The target is a SET domain-containing protein, possibly a single domain of a longer chain, and the binder is an antibody Fv.

Target sequence: MSAMKTFYPSKKIYLSKSKIKNAGRGVFASKDIKKNEVIEICPVIEVPMDDLSNLKESILVKYYFSFEDNKDLLVIALGFGALYNHSYKPNATYKKISKDKVIEFGAIKDINKDEEITVNYNSGDPDDKSQLWKDIPPFKEQTTE

Starting heavy and light chains: VH: QVQLQESGPGLVAPSQSLSITCTVSGFSLTNFSVNWVRQPPGKGLEWLGMIWSNGLTNYNSALKSRLSISKDNSKSQVFLKMNSLHTDDTARYYCARRGIFQLDYWGQGTTVTVSS VL: DIVLTQSPASLSASVGETVTITCRASGNIKKYLAWYQQKQGKSPQLLVYYAHKLDDGVPSRFSGSGSGTQYSLKINSLQPDDFGSYYCQHDHNTITFGGGTKLEIK

A model of the two together, with the target as the first chain:
């Protein structure tokens, strides 16, 4: 049973003030990261469906992920998983893995040390130019703190 | 330069166990997941399982009772063990590196024949 | 588990023709689909990932498309070096390969 594995913080990233206007905090590379390299494997807090109305009244409404293939499983990503900023020209993507209840962040191009790591919140699709829905939680709607 | 190389026993008797080692170079096992895939003669590719960079494992559900994948990060080696072999397990066995979307580098594979 | 059904299982075509190979998933795989080419006696080689992105060095006559449960690989203007086997593979929760398509000359 793989659900009881030990997780360590990623040594490839740090959290700092984003260079993206009005995005608050962002996740940055602490060293060079190669294309296809794993950036972070984030364990999750599962949100029971009975608790959804409370979540929607909380700041956490901007941060959760859904696992569509597992019947509306909702989660808060641990590590820095909830803090990557959106970009339409991302250098990373994420994949939601419901079987293991993790979110995997991976590089889609080489990322230099101290570069901000960004993803496209249109389901991780790096090429999707669609406008984000208002209730998709893009990081750029987060106020300071 | 990314390389993966499989090393296995060649010939194994039925009911015995198979052990294959994948030795990698040009990348760290703490940065990438590694997958095992097999191909019986004249047949298609069958995914067996994977070990993630953090040590999690996933297995093909049809084979999971017989499979074990482990690794030694310091030796750059990934291990596949399969118990209770049948002649149907005769195949070429590959290890492959996984990127976020794909299996981007493959070993040459090693042939294992299960026969009396 | 997701099942991938490739069709056709076998296909004969002439140099210069255009062919399309399809891959149907038993559930939504969200474009987490890759295509591999395998020439006789060789390891598989990546052609396409994320349904439509070409791997480095793959000729532009190859193209992938699809979403949801339906995906395809198109090969325009077949060259002699394109004959061999083609496999789709998904990577969403688990990894599964399609049954393969043999592309033969004539």

The site combines strands carrying target I41, T93 to I97 and V102 to G106 with loops around K5 to K12, K35 to V38, E68 to D69 and D125 to D127. Numbering runs sequentially along each chain, and residues not marked heavy or light belong to the target. All structures and binding changes here are computed, and none is confirmed by measurement.

## Light D91G

Consider light D91G: predicted affinity falls far below that of the parent, the best design so far. In the parent, light D91 in CDR-L3 forms a salt bridge and a backbone hydrogen bond with K95. The variant has no reliable pose. Glycine removes the charge and loosens the backbone, and either could matter.

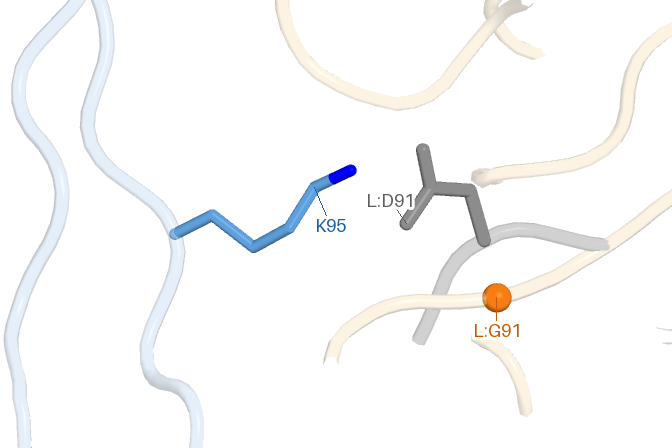
Light D91G laid onto the parent's pose near K95, with the old side chain gray, the new one orange and target residues blue. Each close-up shows one of several predicted models, with close polar atoms joined by dashes; the text goes by what most predictions agree on, which may be fewer bonds.

## Light Y32I

In the light Y32I variant, the modelled hold on the target is weaker. The CDR-L1 tyrosine lies against K95, whereas isoleucine only grazes it, and light D91 loses its backbone hydrogen bond there. A flat ring probably supports the long lysine side chain better.

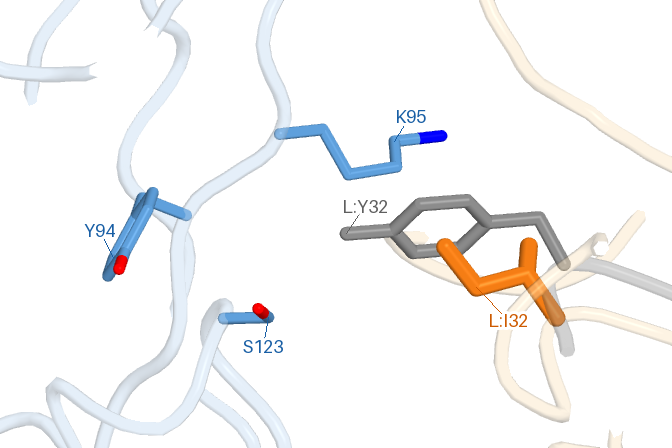
Light Y32I with target Y94, K95 and S123.

## Heavy N31Q

If heavy N31Q is introduced, binding is predicted to weaken sharply. Glutamine keeps this CDR-H1 position's packing on E37 and backbone pairing with V38, but loses the hydrogen bond to K12, which turns to the heavy T30 backbone. The extra methylene may misplace the amide.

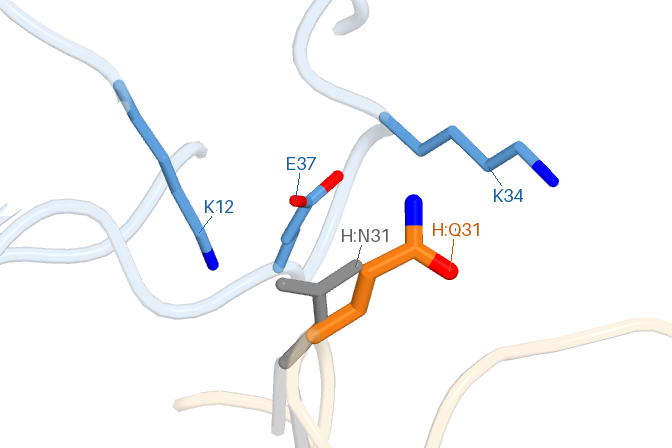
Heavy N31Q with target K12, K34 and E37.

## Light Y49S

Here's what light Y49S does: it lowers computed affinity greatly. This framework tyrosine only brushes K35, and serine makes no lasting contact. Light D56 gains a salt bridge to K35, but packing on I41 and I108 is lost elsewhere. The ring may help position the binding loops.

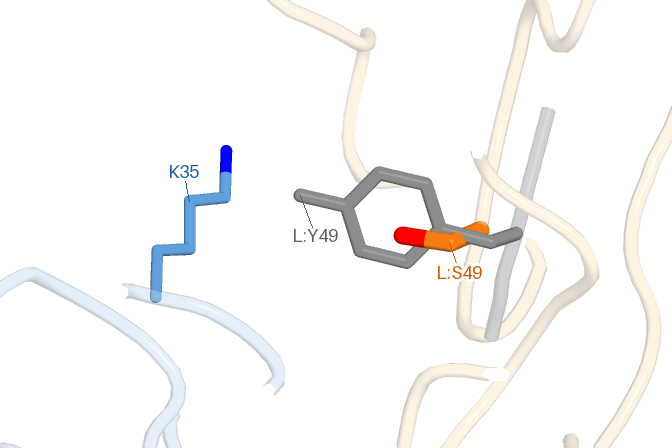
Light Y49S with target K35.

## Heavy W52R + light Y49E

Introduced together, heavy W52R + light Y49E are a large predicted setback. No dependable pose emerges. Heavy W52 in CDR-H2 normally covers I41, I97 and V102, a hydrophobic patch likely to suit arginine poorly. The light Y49 ring also goes, so neither edit can be blamed alone.

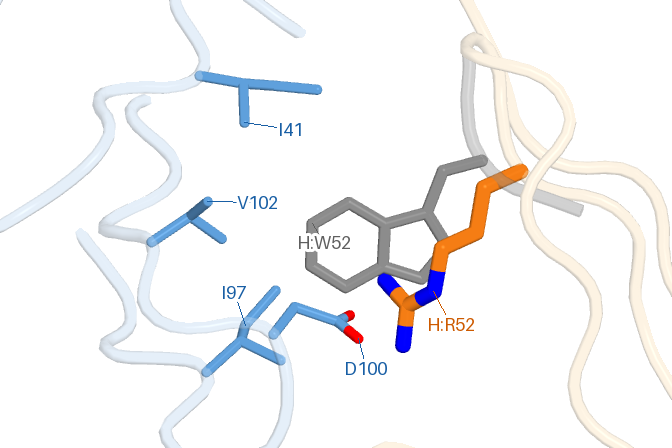
Heavy W52R with target I41, I97, D100 and V102.

## Light H92Y

Consider light H92Y: predicted affinity rises, and this candidate becomes the parent. The CDR-L3 histidine skims D69 and K96, while tyrosine skims E68 and D69. Elsewhere, heavy W52 gains packing on E104 and light N93 on K99. The larger ring may settle the loop, though its own faint contacts explain little.

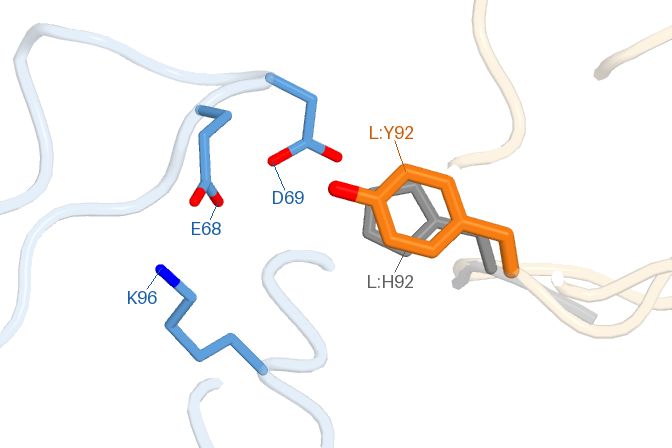
Light H92Y with target E68, D69 and K96.

## Heavy G99K + light K31Y

In the heavy G99K + light K31Y variant, the predicted hold is far weaker. The model finds no convincing pose. Heavy G99 in CDR-H3 sits beside N36, where lysine may not fit, and tyrosine cannot reproduce light K31's salt bridge to D125. Either edit could be responsible.

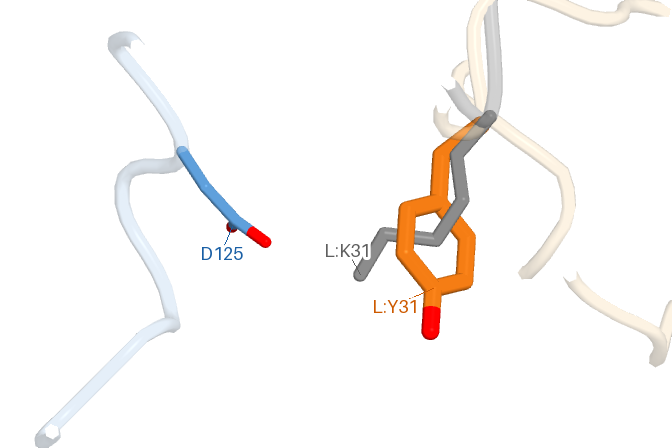
Light K31Y laid onto the parent's pose near target D125.

## Heavy N31W

With heavy N31W, binding is expected to weaken greatly. Asparagine's contacts with K12, E37 and V38 give way to an uncertain pose. Taken with glutamine, this suggests that the position needs a compact polar side chain.

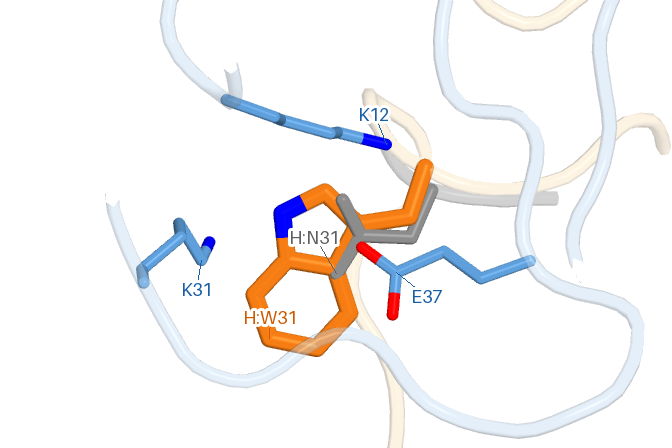
Heavy N31W with target K12, K31 and E37.

## Light Y49W

Light Y49W cuts computed affinity sharply. Tryptophan reaches I108, but CDR-H2 contacts rearrange: heavy W52 leaves V102, heavy N54 leaves I41 and heavy N58 trades D100 for K5. Since both smaller and larger replacements fare badly, tyrosine's size may set how the Fv sits.

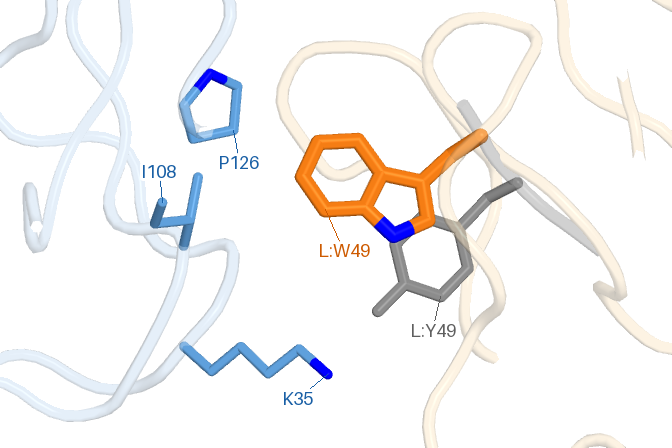
Light Y49W with target K35, I108 and P126.

## Heavy S53T + heavy G99A

Together, heavy S53T + heavy G99A are a predicted improvement, and both carry forward. Each adds a methyl group that turns a glancing contact into packing, threonine on V38 and alanine on N36. Heavy N31 gains a hydrogen bond to E37, although some packing on I41, V102 and I108 is lost. Filling small gaps plausibly helps, but the edits' shares cannot be separated.

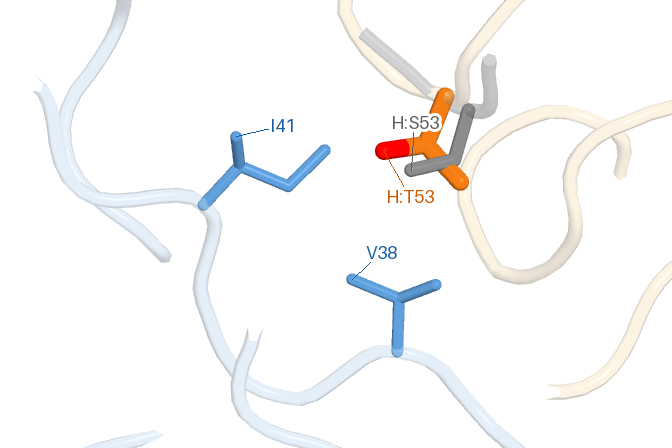
Heavy S53T with target V38 and I41.

## Light D91N

Consider light D91N: modelled affinity drops. Asparagine preserves aspartate's shape and the backbone hydrogen bond to K95, but cannot form the salt bridge. That points to the charge itself, consistent with the glycine result.

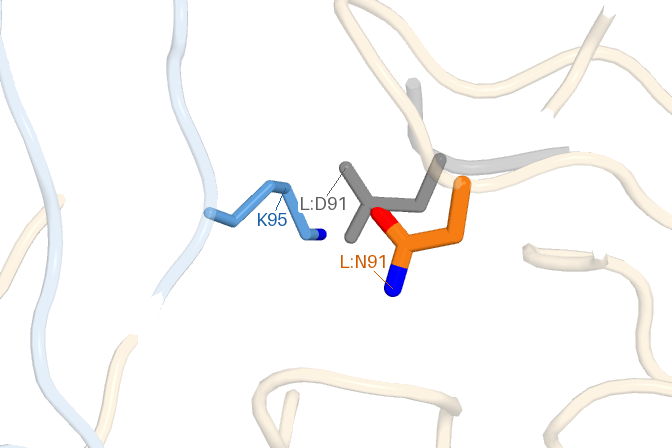
Light D91N with target K95.

## Heavy N54V

In the heavy N54V variant, the predicted hold is stronger, making it the new parent. Asparagine sits loosely near T6, F7 and I41. Valine packs against F7 and I41, and neighbouring heavy G55 gains a backbone hydrogen bond with T6. A nonpolar side chain appears to match this hydrophobic surface better.

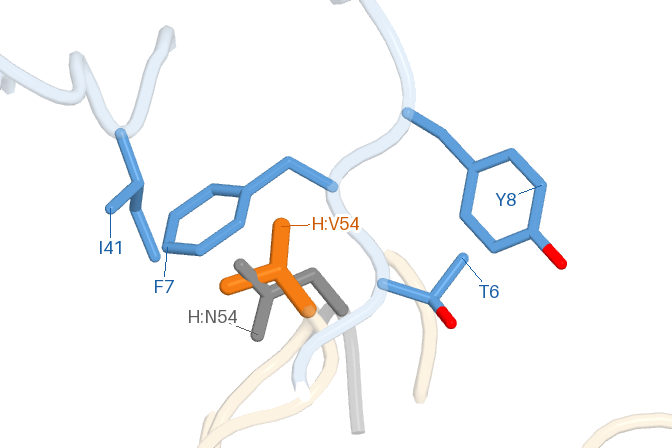
Heavy N54V with target T6, F7, Y8 and I41.

## Light D91N with heavy V54 present

If light D91N is introduced into this parent, predicted binding weakens greatly. Asparagine now adds a side-chain hydrogen bond to K95, but the salt bridge is again absent, and the heavy G55 bond to T6 goes too. A neutral partner seems a poor substitute for a carboxylate.

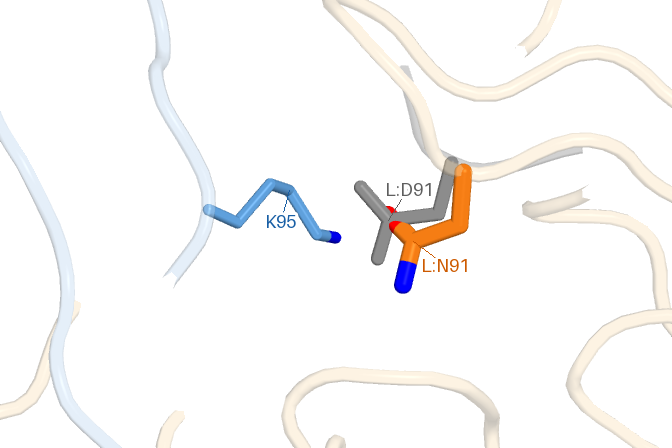
Light D91N with target K95.

## Heavy R98I

Heavy R98I lowers computed affinity by a wide margin. This CDR-H3 arginine forms a salt bridge with E104 while lying close to the similarly charged K95. Isoleucine removes both interactions and only grazes K95, and heavy I100 comes off E104. The bridge is probably worth more than the repulsion costs.

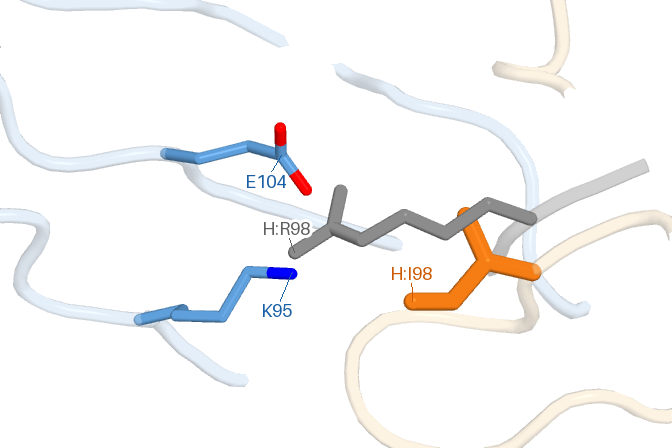
Heavy R98I with target K95 and E104.

## Heavy T30V + heavy I100L

Heavy T30V + heavy I100L are a major setback for predicted binding. Heavy position 30 stays marginal to K12. At heavy position 100, leucine retains T93, E104 and the backbone bond to K95, but loses isoleucine's packing on Y94 and K95. Hydrogen bonds to T6, N36 and E37 disappear elsewhere. Side-chain branching may matter, although neither edit is tested alone.

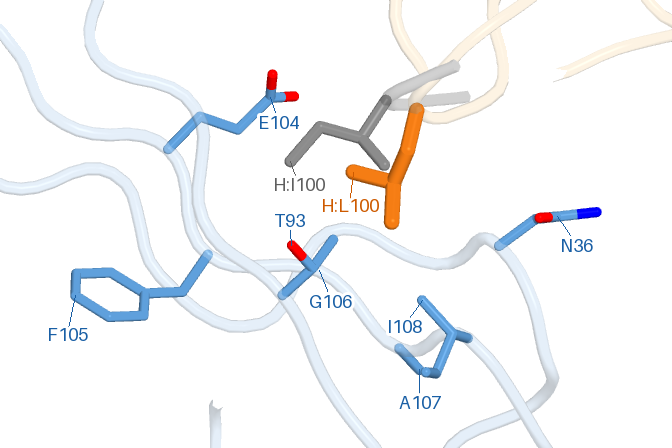
Heavy I100L with target N36, T93, E104 and neighbouring residues.

## What the target wants

The best design carries heavy S53T + N54V + G99A and light H92Y. It is predicted to bind far better than the start, with a confidently modelled interface.

Final heavy and light chains: VH: QVQLQESGPGLVAPSQSLSITCTVSGFSLTNFSVNWVRQPPGKGLEWLGMIWTVGLTNYNSALKSRLSISKDNSKSQVFLKMNSLHTDDTARYYCARRAIFQLDYWGQGTTVTVSS VL: DIVLTQSPASLSASVGETVTITCRASGNIKKYLAWYQQKQGKSPQLLVYYAHKLDDGVPSRFSGSGSGTQYSLKINSLQPDDFGSYYCQHDYNTITFGGGTKLEIK

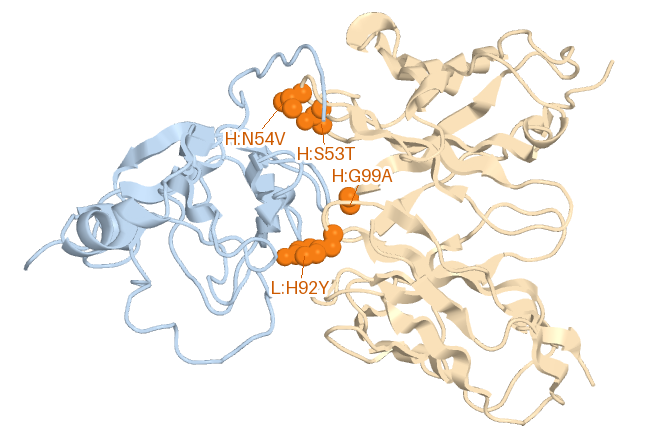
The final complex, with the target pale blue, the binder pale orange and side chains that differ from the start as orange spheres.

The predictions favor surrounding K95 with a carboxylate at light 91 and an aromatic ring at light 32, while heavy R98 pairs with E104 and heavy I100 lies along the strand from T93 to K95. The hydrophobic surface at F7, V38, I41 and I97 suits heavy W52, T53 and V54. Around K12, N36 and E37, they favor compact residues: asparagine at heavy 31 and, tested only alongside heavy T53, alanine at heavy 99. Light Y92 is preferred beside D69, and light K31 and K53 meet acidic D125 and D127.

The predictions argue against neutralizing the salt bridges to K95 and E104, enlarging heavy N31 or replacing light Y49. What they mostly reward is a modest improvement in fit at loose contacts, with the charge pairs left intact.